# Shaping a minibinder for a helix-turn-helix protein

The target is a helix-turn-helix protein from Pseudobacteriovorax antillogorgiicola.

Target sequence: MLEIRNQASICFWGTMNDISNQENLIRKNTIGQLIESHRRKNGITQKYLSESLGYASNQIVSNWERGLSQPPVDLLPKLATILKIDRNTLFDVIMDCQHGILELKKRRIKIALQ

Starting binder: SPERVRERIEELVEVLEFVLRRRDPRDPAVRRIRRALERLKREAAAADEEEALITIYLRMPELLDELV

Backbone model:
Amino acid sequence: MLEIRNQASICFWGTMNDISNQENLIRKNTIGQLIESHRRKNGITQKYLSESLGYASNQIVSNWERGLSQPPVDLLPKLATILKIDRNTLFDVIMDCQHGILELKKRRIKIALQ
Amino acid sequence: SPERVRERIEELVEVLEFVLRRRDPRDPAVRRIRRALERLKREAAAADEEEALITIYLRMPELLDELV
């Protein structure tokens, strides 16, 4: 879960008029940062990583690192192997990312159902 | 730990059940999502390993996105 203390600044400046922007920020600061840091540590380009995973271009990895999307669960073991990420850490981080997103969705659900 | 993942699964199931209860049960999309949820609940009950439980957990937000 992204740390709430920084939420005061986010709430102030990013008055949340777009819930998808909040979700993207959570992804960027969790799974996105994890992927980018390990990719750079291993000296791997986004293109090389994308091709190793069977994609034609670097766009999908760029999207993951920017928080616009997340890796499919079926790719997590291969992603961990290529990036040399501890497998338990990778699964925990993506679960925590989705848990944080769930908390945002719960707020929308409460409002929509009033 | 597997217990931690099971707690999160239970929480997500509660949210899904809450939303499903307020939808039309005759809607084919609702029926499809109900079947998928029941399948995932059975898989979670049978799984013992943390990674398997996280894998099951990660499929559930997709169902919620279809409902809202």
């Amino acid at each position: 879960m992204l740390e709430i203390r920084n939420q005061a600044s986010i709430c102030f400046w990013g008055t949340m008029n777009d819930i998808s922007n909040q979700e993207n920020l959570i992804r960027k600061n969790t799974i996105g940062q994890l992927i980018e840091s390990h990719r750079r540590k291993n000296g791997i380009t986004q293109k090389y990583l994308s091709e190793s995973l069977g994609y034609a271009s670097n766009q999908i990895v760029s999207n993951w690192e920017r928080g616009l999307s997340q890796p499919p669960v079926d790719l997590l073991p291969k992603l961990a192997t290529i990036l040399k990420i501890d497998r338990n850490t990778l699964f925990d981080v993506i679960m925590d990312c989705q848990h944080g997103i769930l908390e945002l969705k719960k707020r929308r659900i409460k409002i929509a159902l009033q | 730990s597997p217990e931690r993942v099971r707690e999160r699964i239970e929480e997500l199931v509660e949210v899904l059940e809450f939303v499903l209860r307020r939808r039309d049960p005759r809607d084919p999309a609702v029926r499809r999502i109900r079947r998928a949820l029941e399948r995932l609940k059975r898989e979670a009950a049978a799984a013992d390993e943390e990674e398997a439980l996280i894998t099951i957990y990660l499929r559930m937000p997709e169902l919620l996105d279809e409902l809202v």

All structures and all shifts in binding described here are computed predictions, and none has been checked by experiment.

## Around target Met95 and His99

Problem: Binder Arg4 and Arg59 form salt bridges with target Asp96 and Asp74, respectively. What follows from mutating arginine 4 to tyrosine and arginine 59 to lysine?

Solution: Predicted affinity is lower, so the starting binder remains the working design. Tyr4 only grazes the target, Lys59 finds no lasting partner, and binder Arg8 also loses its bridge to target Asp96. The missing charge pairs probably explain the decline.

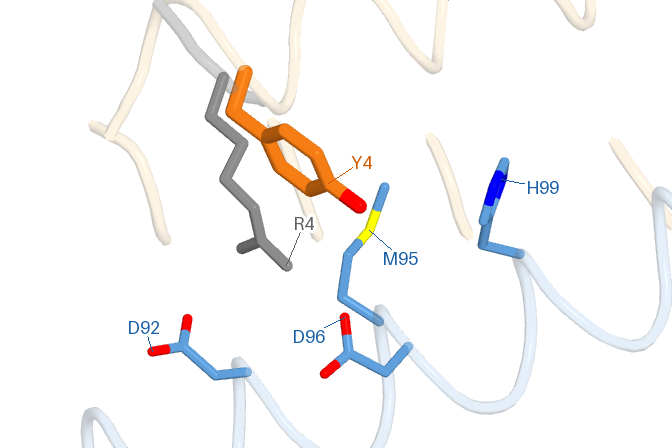
Arginine 4 to tyrosine near target Met95, Asp96 and His99, with the old side chain gray, the new one orange and target residues blue. Only one of the repeated predictions is pictured each time, with dashes for its possible hydrogen bonds; the discussion ignores those that don't recur across predictions.

Problem: Binder Arg8 lies against target Met95 and His99 and pairs with Asp96, while binder Pro61 hardly reaches target Gln98 and Lys105. How do arginine 8 to tyrosine and proline 61 to methionine fare?

Solution: The modelled interface improves, and both mutations are kept. Tyr8 retains the packing without the bridge, and Met61 settles against target Gln98, Leu102 and Lys105. Binder Tyr57 gains a hydrogen bond to target His99. Fuller packing plausibly outweighs the lost bridge.

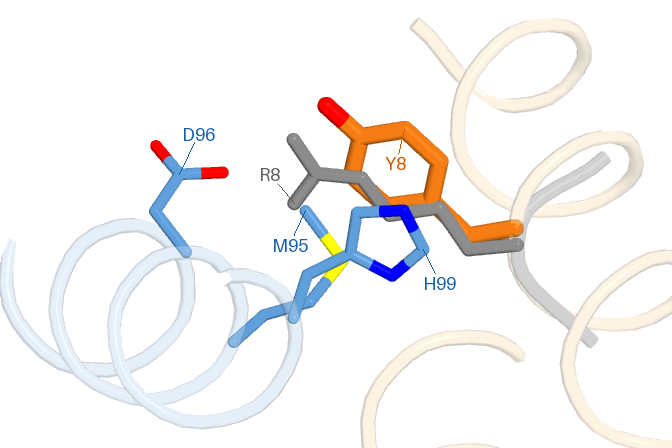
Arginine 8 to tyrosine beside target Met95, Asp96 and His99.

Problem: Binder Val15 touches target Leu102 and Lys106. What does valine 15 to glutamate do?

Solution: Predicted affinity is about unchanged, and valine stays. Glu15 rests against target Lys106 and Ile109 without forming a salt bridge, apparently an even trade.

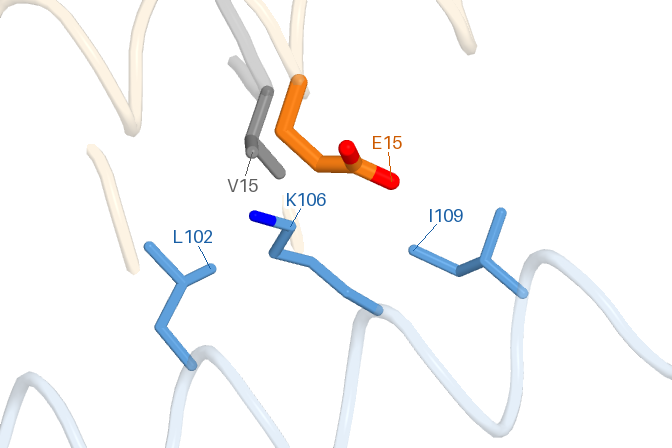
Valine 15 to glutamate with target Leu102, Lys106 and Ile109.

Problem: Binder Tyr8 covers target Met95 and His99, and binder Met61 meets target Gln98, Leu102 and Lys105. What about tyrosine 8 to lysine with methionine 61 to leucine?

Solution: This step comes out far behind in the prediction and is dropped. Lys8 loses target His99, Leu61 loses target Lys105, and binder Tyr57 loses its hydrogen bond. Thinner packing is the likely cause, though neither mutation can be singled out.

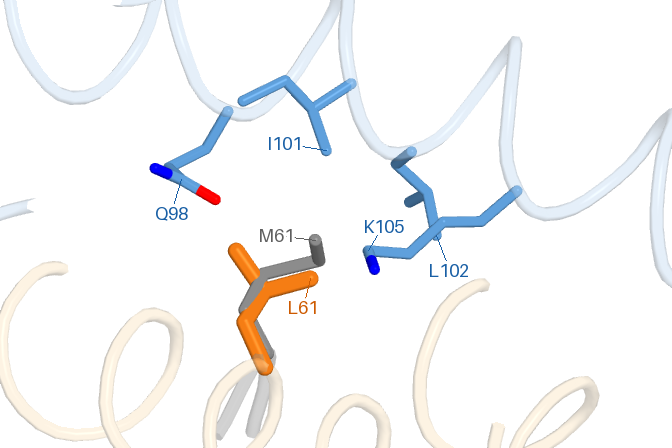
Methionine 61 to leucine among target Gln98, Ile101, Leu102 and Lys105.

## Along the binder's third helix

Problem: Binder Leu58 nestles against target Val73, Ile94 and Gln98, and binder Leu64 against target Lys105. What comes of leucine 58 to methionine and leucine 64 to proline?

Solution: The prediction is roughly level, and neither is adopted. The binder shifts, with Met58 reaching target Leu76 and Pro64 meeting target Phe12 and Trp13. These contacts may offset the loss of binder Asp65's salt bridge and Tyr57's hydrogen bond.

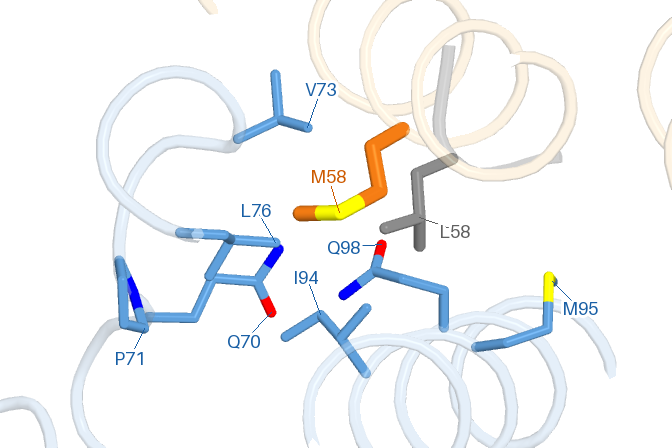
Leucine 58 to methionine near target Val73, Leu76, Ile94 and Gln98.

Problem: Binder Thr55 touches target Val73, while binder Tyr57 lies across target Met95, Gln98 and His99, hydrogen bonding to the histidine. How do threonine 55 to isoleucine and tyrosine 57 to phenylalanine compare?

Solution: Predicted affinity is higher, and both join the working design. Ile55 adds contact with target Phe91, and Phe57 keeps the ring's packing without the hydrogen bond. Each mutation removes a hydroxyl, suggesting that this largely greasy patch prefers nonpolar partners.

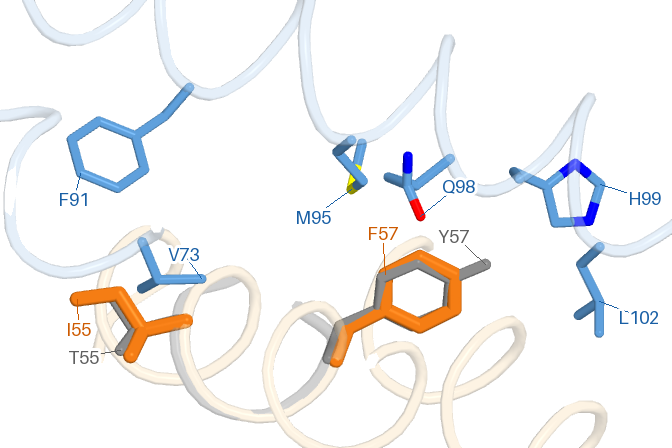
Threonine 55 to isoleucine and tyrosine 57 to phenylalanine with target Val73, Phe91, Met95 and His99.

Problem: Binder Asp65 forms a salt bridge with target Lys105. Does aspartate 65 to glutamate matter?

Solution: The mutation is predicted to be harmless but brings no gain, so aspartate stays. Glu65 leans on the same lysine and keeps the bridge, so either acid seems to serve.

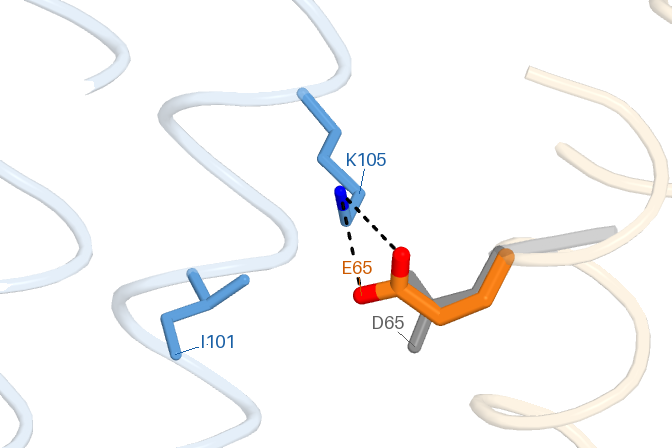
Aspartate 65 to glutamate beside target Ile101 and Lys105.

## Along the binder's first helix

Problem: Binder Leu12 rests on target Leu102. What is the effect of leucine 12 to valine?

Solution: Valine comes out ahead in the prediction and is carried forward. It still touches Leu102, while binder Arg59 and Glu62 gain contact with target Val73, Glu62 hydrogen bonding to its backbone. Perhaps the smaller residue lets the binder seat better, since the local contact explains little.

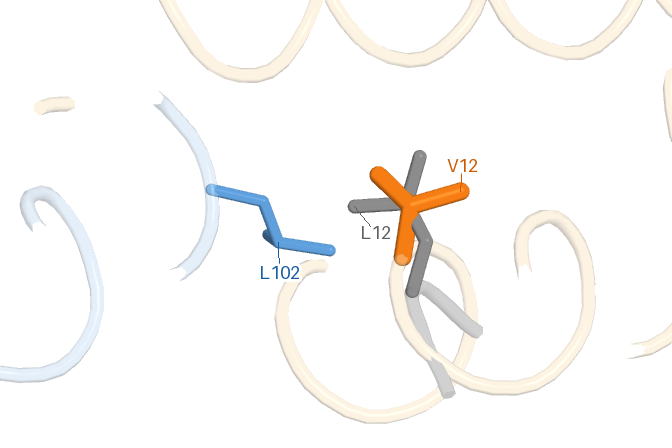
Leucine 12 to valine next to target Leu102.

Problem: Binder Tyr8 still sits on target Met95 and His99. What happens with tyrosine 8 to leucine?

Solution: The modelled interface holds steady, and tyrosine is retained. Leu8 touches the same residues, which suggests an aromatic ring is optional here.

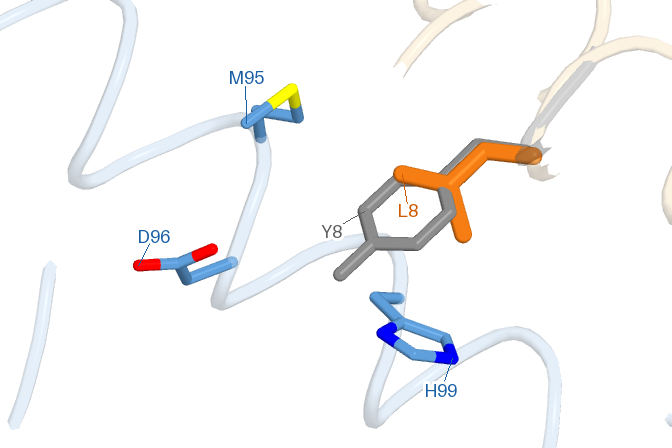
Tyrosine 8 to leucine near target Met95, Asp96 and His99.

## The charged rim and the core beside it

Problem: Binder Val5 touches target Met95, and binder Asp65 pairs with target Lys105. Where do valine 5 to glutamate and aspartate 65 to tryptophan lead?

Solution: The pair is predicted to be harmful and is discarded. Glu5 brings negative charge near target Asp92. Trp65 contacts target Ile101 and Lys105 and hydrogen bonds to Gln98, but cannot form the salt bridge. Either electrostatic change could be responsible.

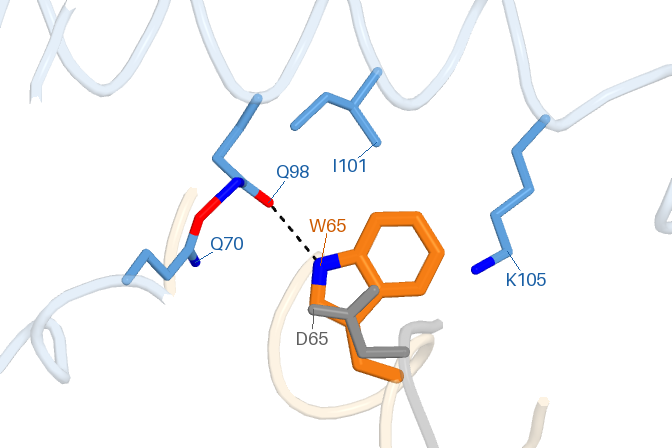
Aspartate 65 to tryptophan with target Gln98, Ile101 and Lys105.

Problem: Binder Glu11 hydrogen bonds to target His99 and pairs with Lys106, close to the like-charged Glu103. Binder Arg59 touches target Val73 and pairs with Asp74. What of glutamate 11 to arginine plus arginine 59 to glutamine?

Solution: The modelled interface deteriorates, and the working design stands. Arg11 keeps the hydrogen bond, Gln59 merely brushes Val73, and neither forms a salt bridge. That loss probably outweighs any relief from repulsion.

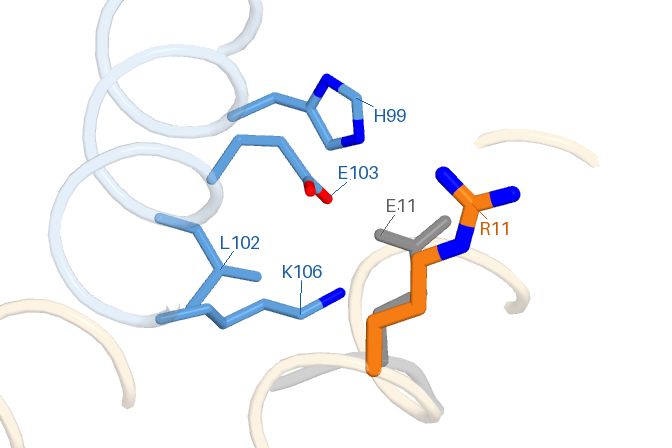
Glutamate 11 to arginine near target His99, Glu103 and Lys106.

Problem: Binder Phe57 covers target Met95, Gln98 and His99, and binder Leu58 covers target Val73, Ile94 and Gln98. How do phenylalanine 57 to arginine and leucine 58 to serine perform?

Solution: Predicted affinity is much lower, and neither is kept. Arg57 retains only Gln98, while Ser58 touches Val73 and hydrogen bonds to Gln98 but loses Ile94. Polar groups appear to be poor substitutes for this hydrophobic packing.

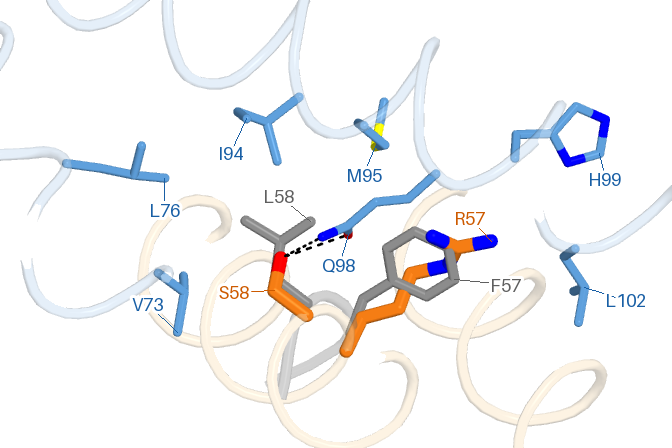
Phenylalanine 57 to arginine and leucine 58 to serine among target Val73, Ile94, Met95, Gln98 and His99.

Problem: Binder Arg22 touches target Leu113, and Val68, at the binder's tail, touches target Lys105, Arg108 and Ile109. What do arginine 22 to alanine and valine 68 to glutamine change?

Solution: The step roughly ties in the prediction and is not adopted. Both positions largely let go of the target, and binder Asp65 loses its bridge. The contacts do not explain why this costs so little.

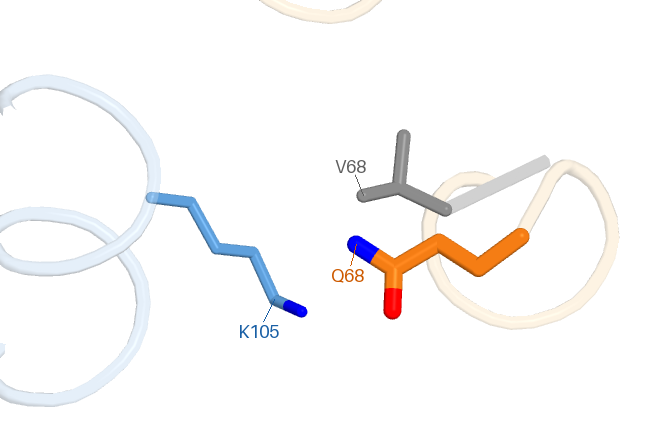
Valine 68 to glutamine beside target Lys105, with the old binder overlaid on the new pose.

Problem: Binder Tyr8 meets target Met95 and His99, and binder Val12 meets target Leu102. What results from tyrosine 8 to arginine with valine 12 to leucine?

Solution: These reversions come out behind in the prediction and are set aside. Arg8 regains its bridge to target Asp96, but binder Phe57 leaves target His99 and binder Glu62 leaves target Val73. Undoing the earlier valine gain may be enough to explain this.

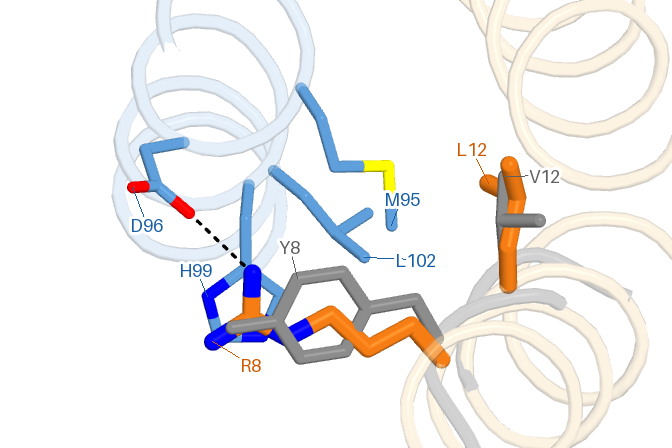
Tyrosine 8 to arginine and valine 12 to leucine with target Met95, Asp96, His99 and Leu102.

Problem: Binder Glu11 engages target His99 and Lys106, and binder Leu58 contacts target Val73, Ile94 and Gln98. How does the interface respond to glutamate 11 to glutamine and leucine 58 to phenylalanine?

Solution: The modelled interface deteriorates sharply, so both are dropped. Phe58 extends to target Gln70 and Pro72, Gln11 has only a hydrogen bond to Lys106, and binder Arg4 loses its bridge. Lost charge pairing, crowding by the ring, or both may be to blame.

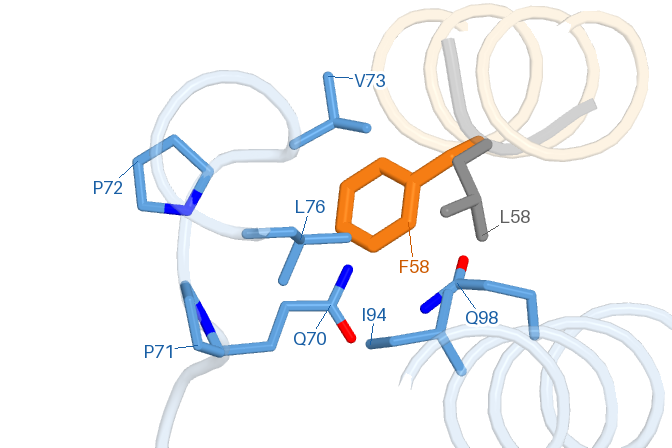
Leucine 58 to phenylalanine among target Gln70, Pro72, Val73, Ile94 and Gln98.

Problem: Binder Leu64 leans on target Lys105, which also pairs with binder Asp65. What follows from leucine 64 to glutamine and aspartate 65 to glutamine?

Solution: Predicted affinity is lower, leaving the working design as it is. Gln64 hydrogen bonds to target Lys105, and Gln65 to target Gln70 and Gln98. These bonds seemingly fail to repay the lost bridge and the reduced packing of binder Val19, Met61 and Val68.

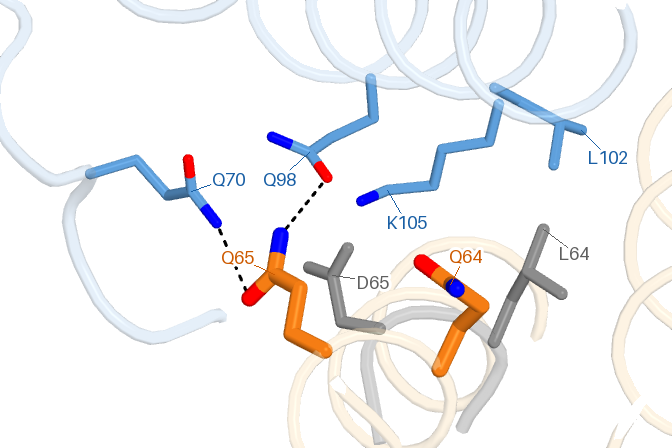
Leucine 64 to glutamine and aspartate 65 to glutamine near target Gln70, Gln98 and Lys105.

## The whole interface

The best design carries Tyr8, Val12, Ile55, Phe57 and Met61. It comes out far ahead of the start in the prediction, with a confidently modelled interface.

Final binder: SPERVREYIEEVVEVLEFVLRRRDPRDPAVRRIRRALERLKREAAAADEEEALIIIFLRMMELLDELV

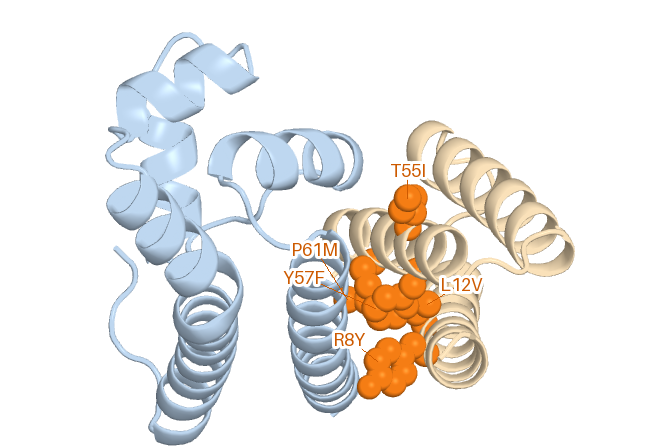
The final complex, with the target pale blue, the binder pale orange and side chains that differ from the start as orange spheres.

The predictions favor a hydrophobic core of binder Ile55, Phe57, Leu58 and Met61, spread over target Val73, Phe91, Ile94, Met95 and Leu102. On the binder's first helix, they favor valine over leucine at position 12 and accept tyrosine or leucine at position 8.

Around that core, they favor keeping the salt bridges from binder Arg4, Glu11, Arg59 and an acid at position 65 to target Asp96, Lys106, Asp74 and Lys105, respectively. Most of this evidence comes from paired mutations, so individual contributions remain uncertain. The predictions argue against making binder positions 57 and 58 strongly polar, adding an acid beside target Asp92, and trading rim salt bridges for neutral hydrogen bonds.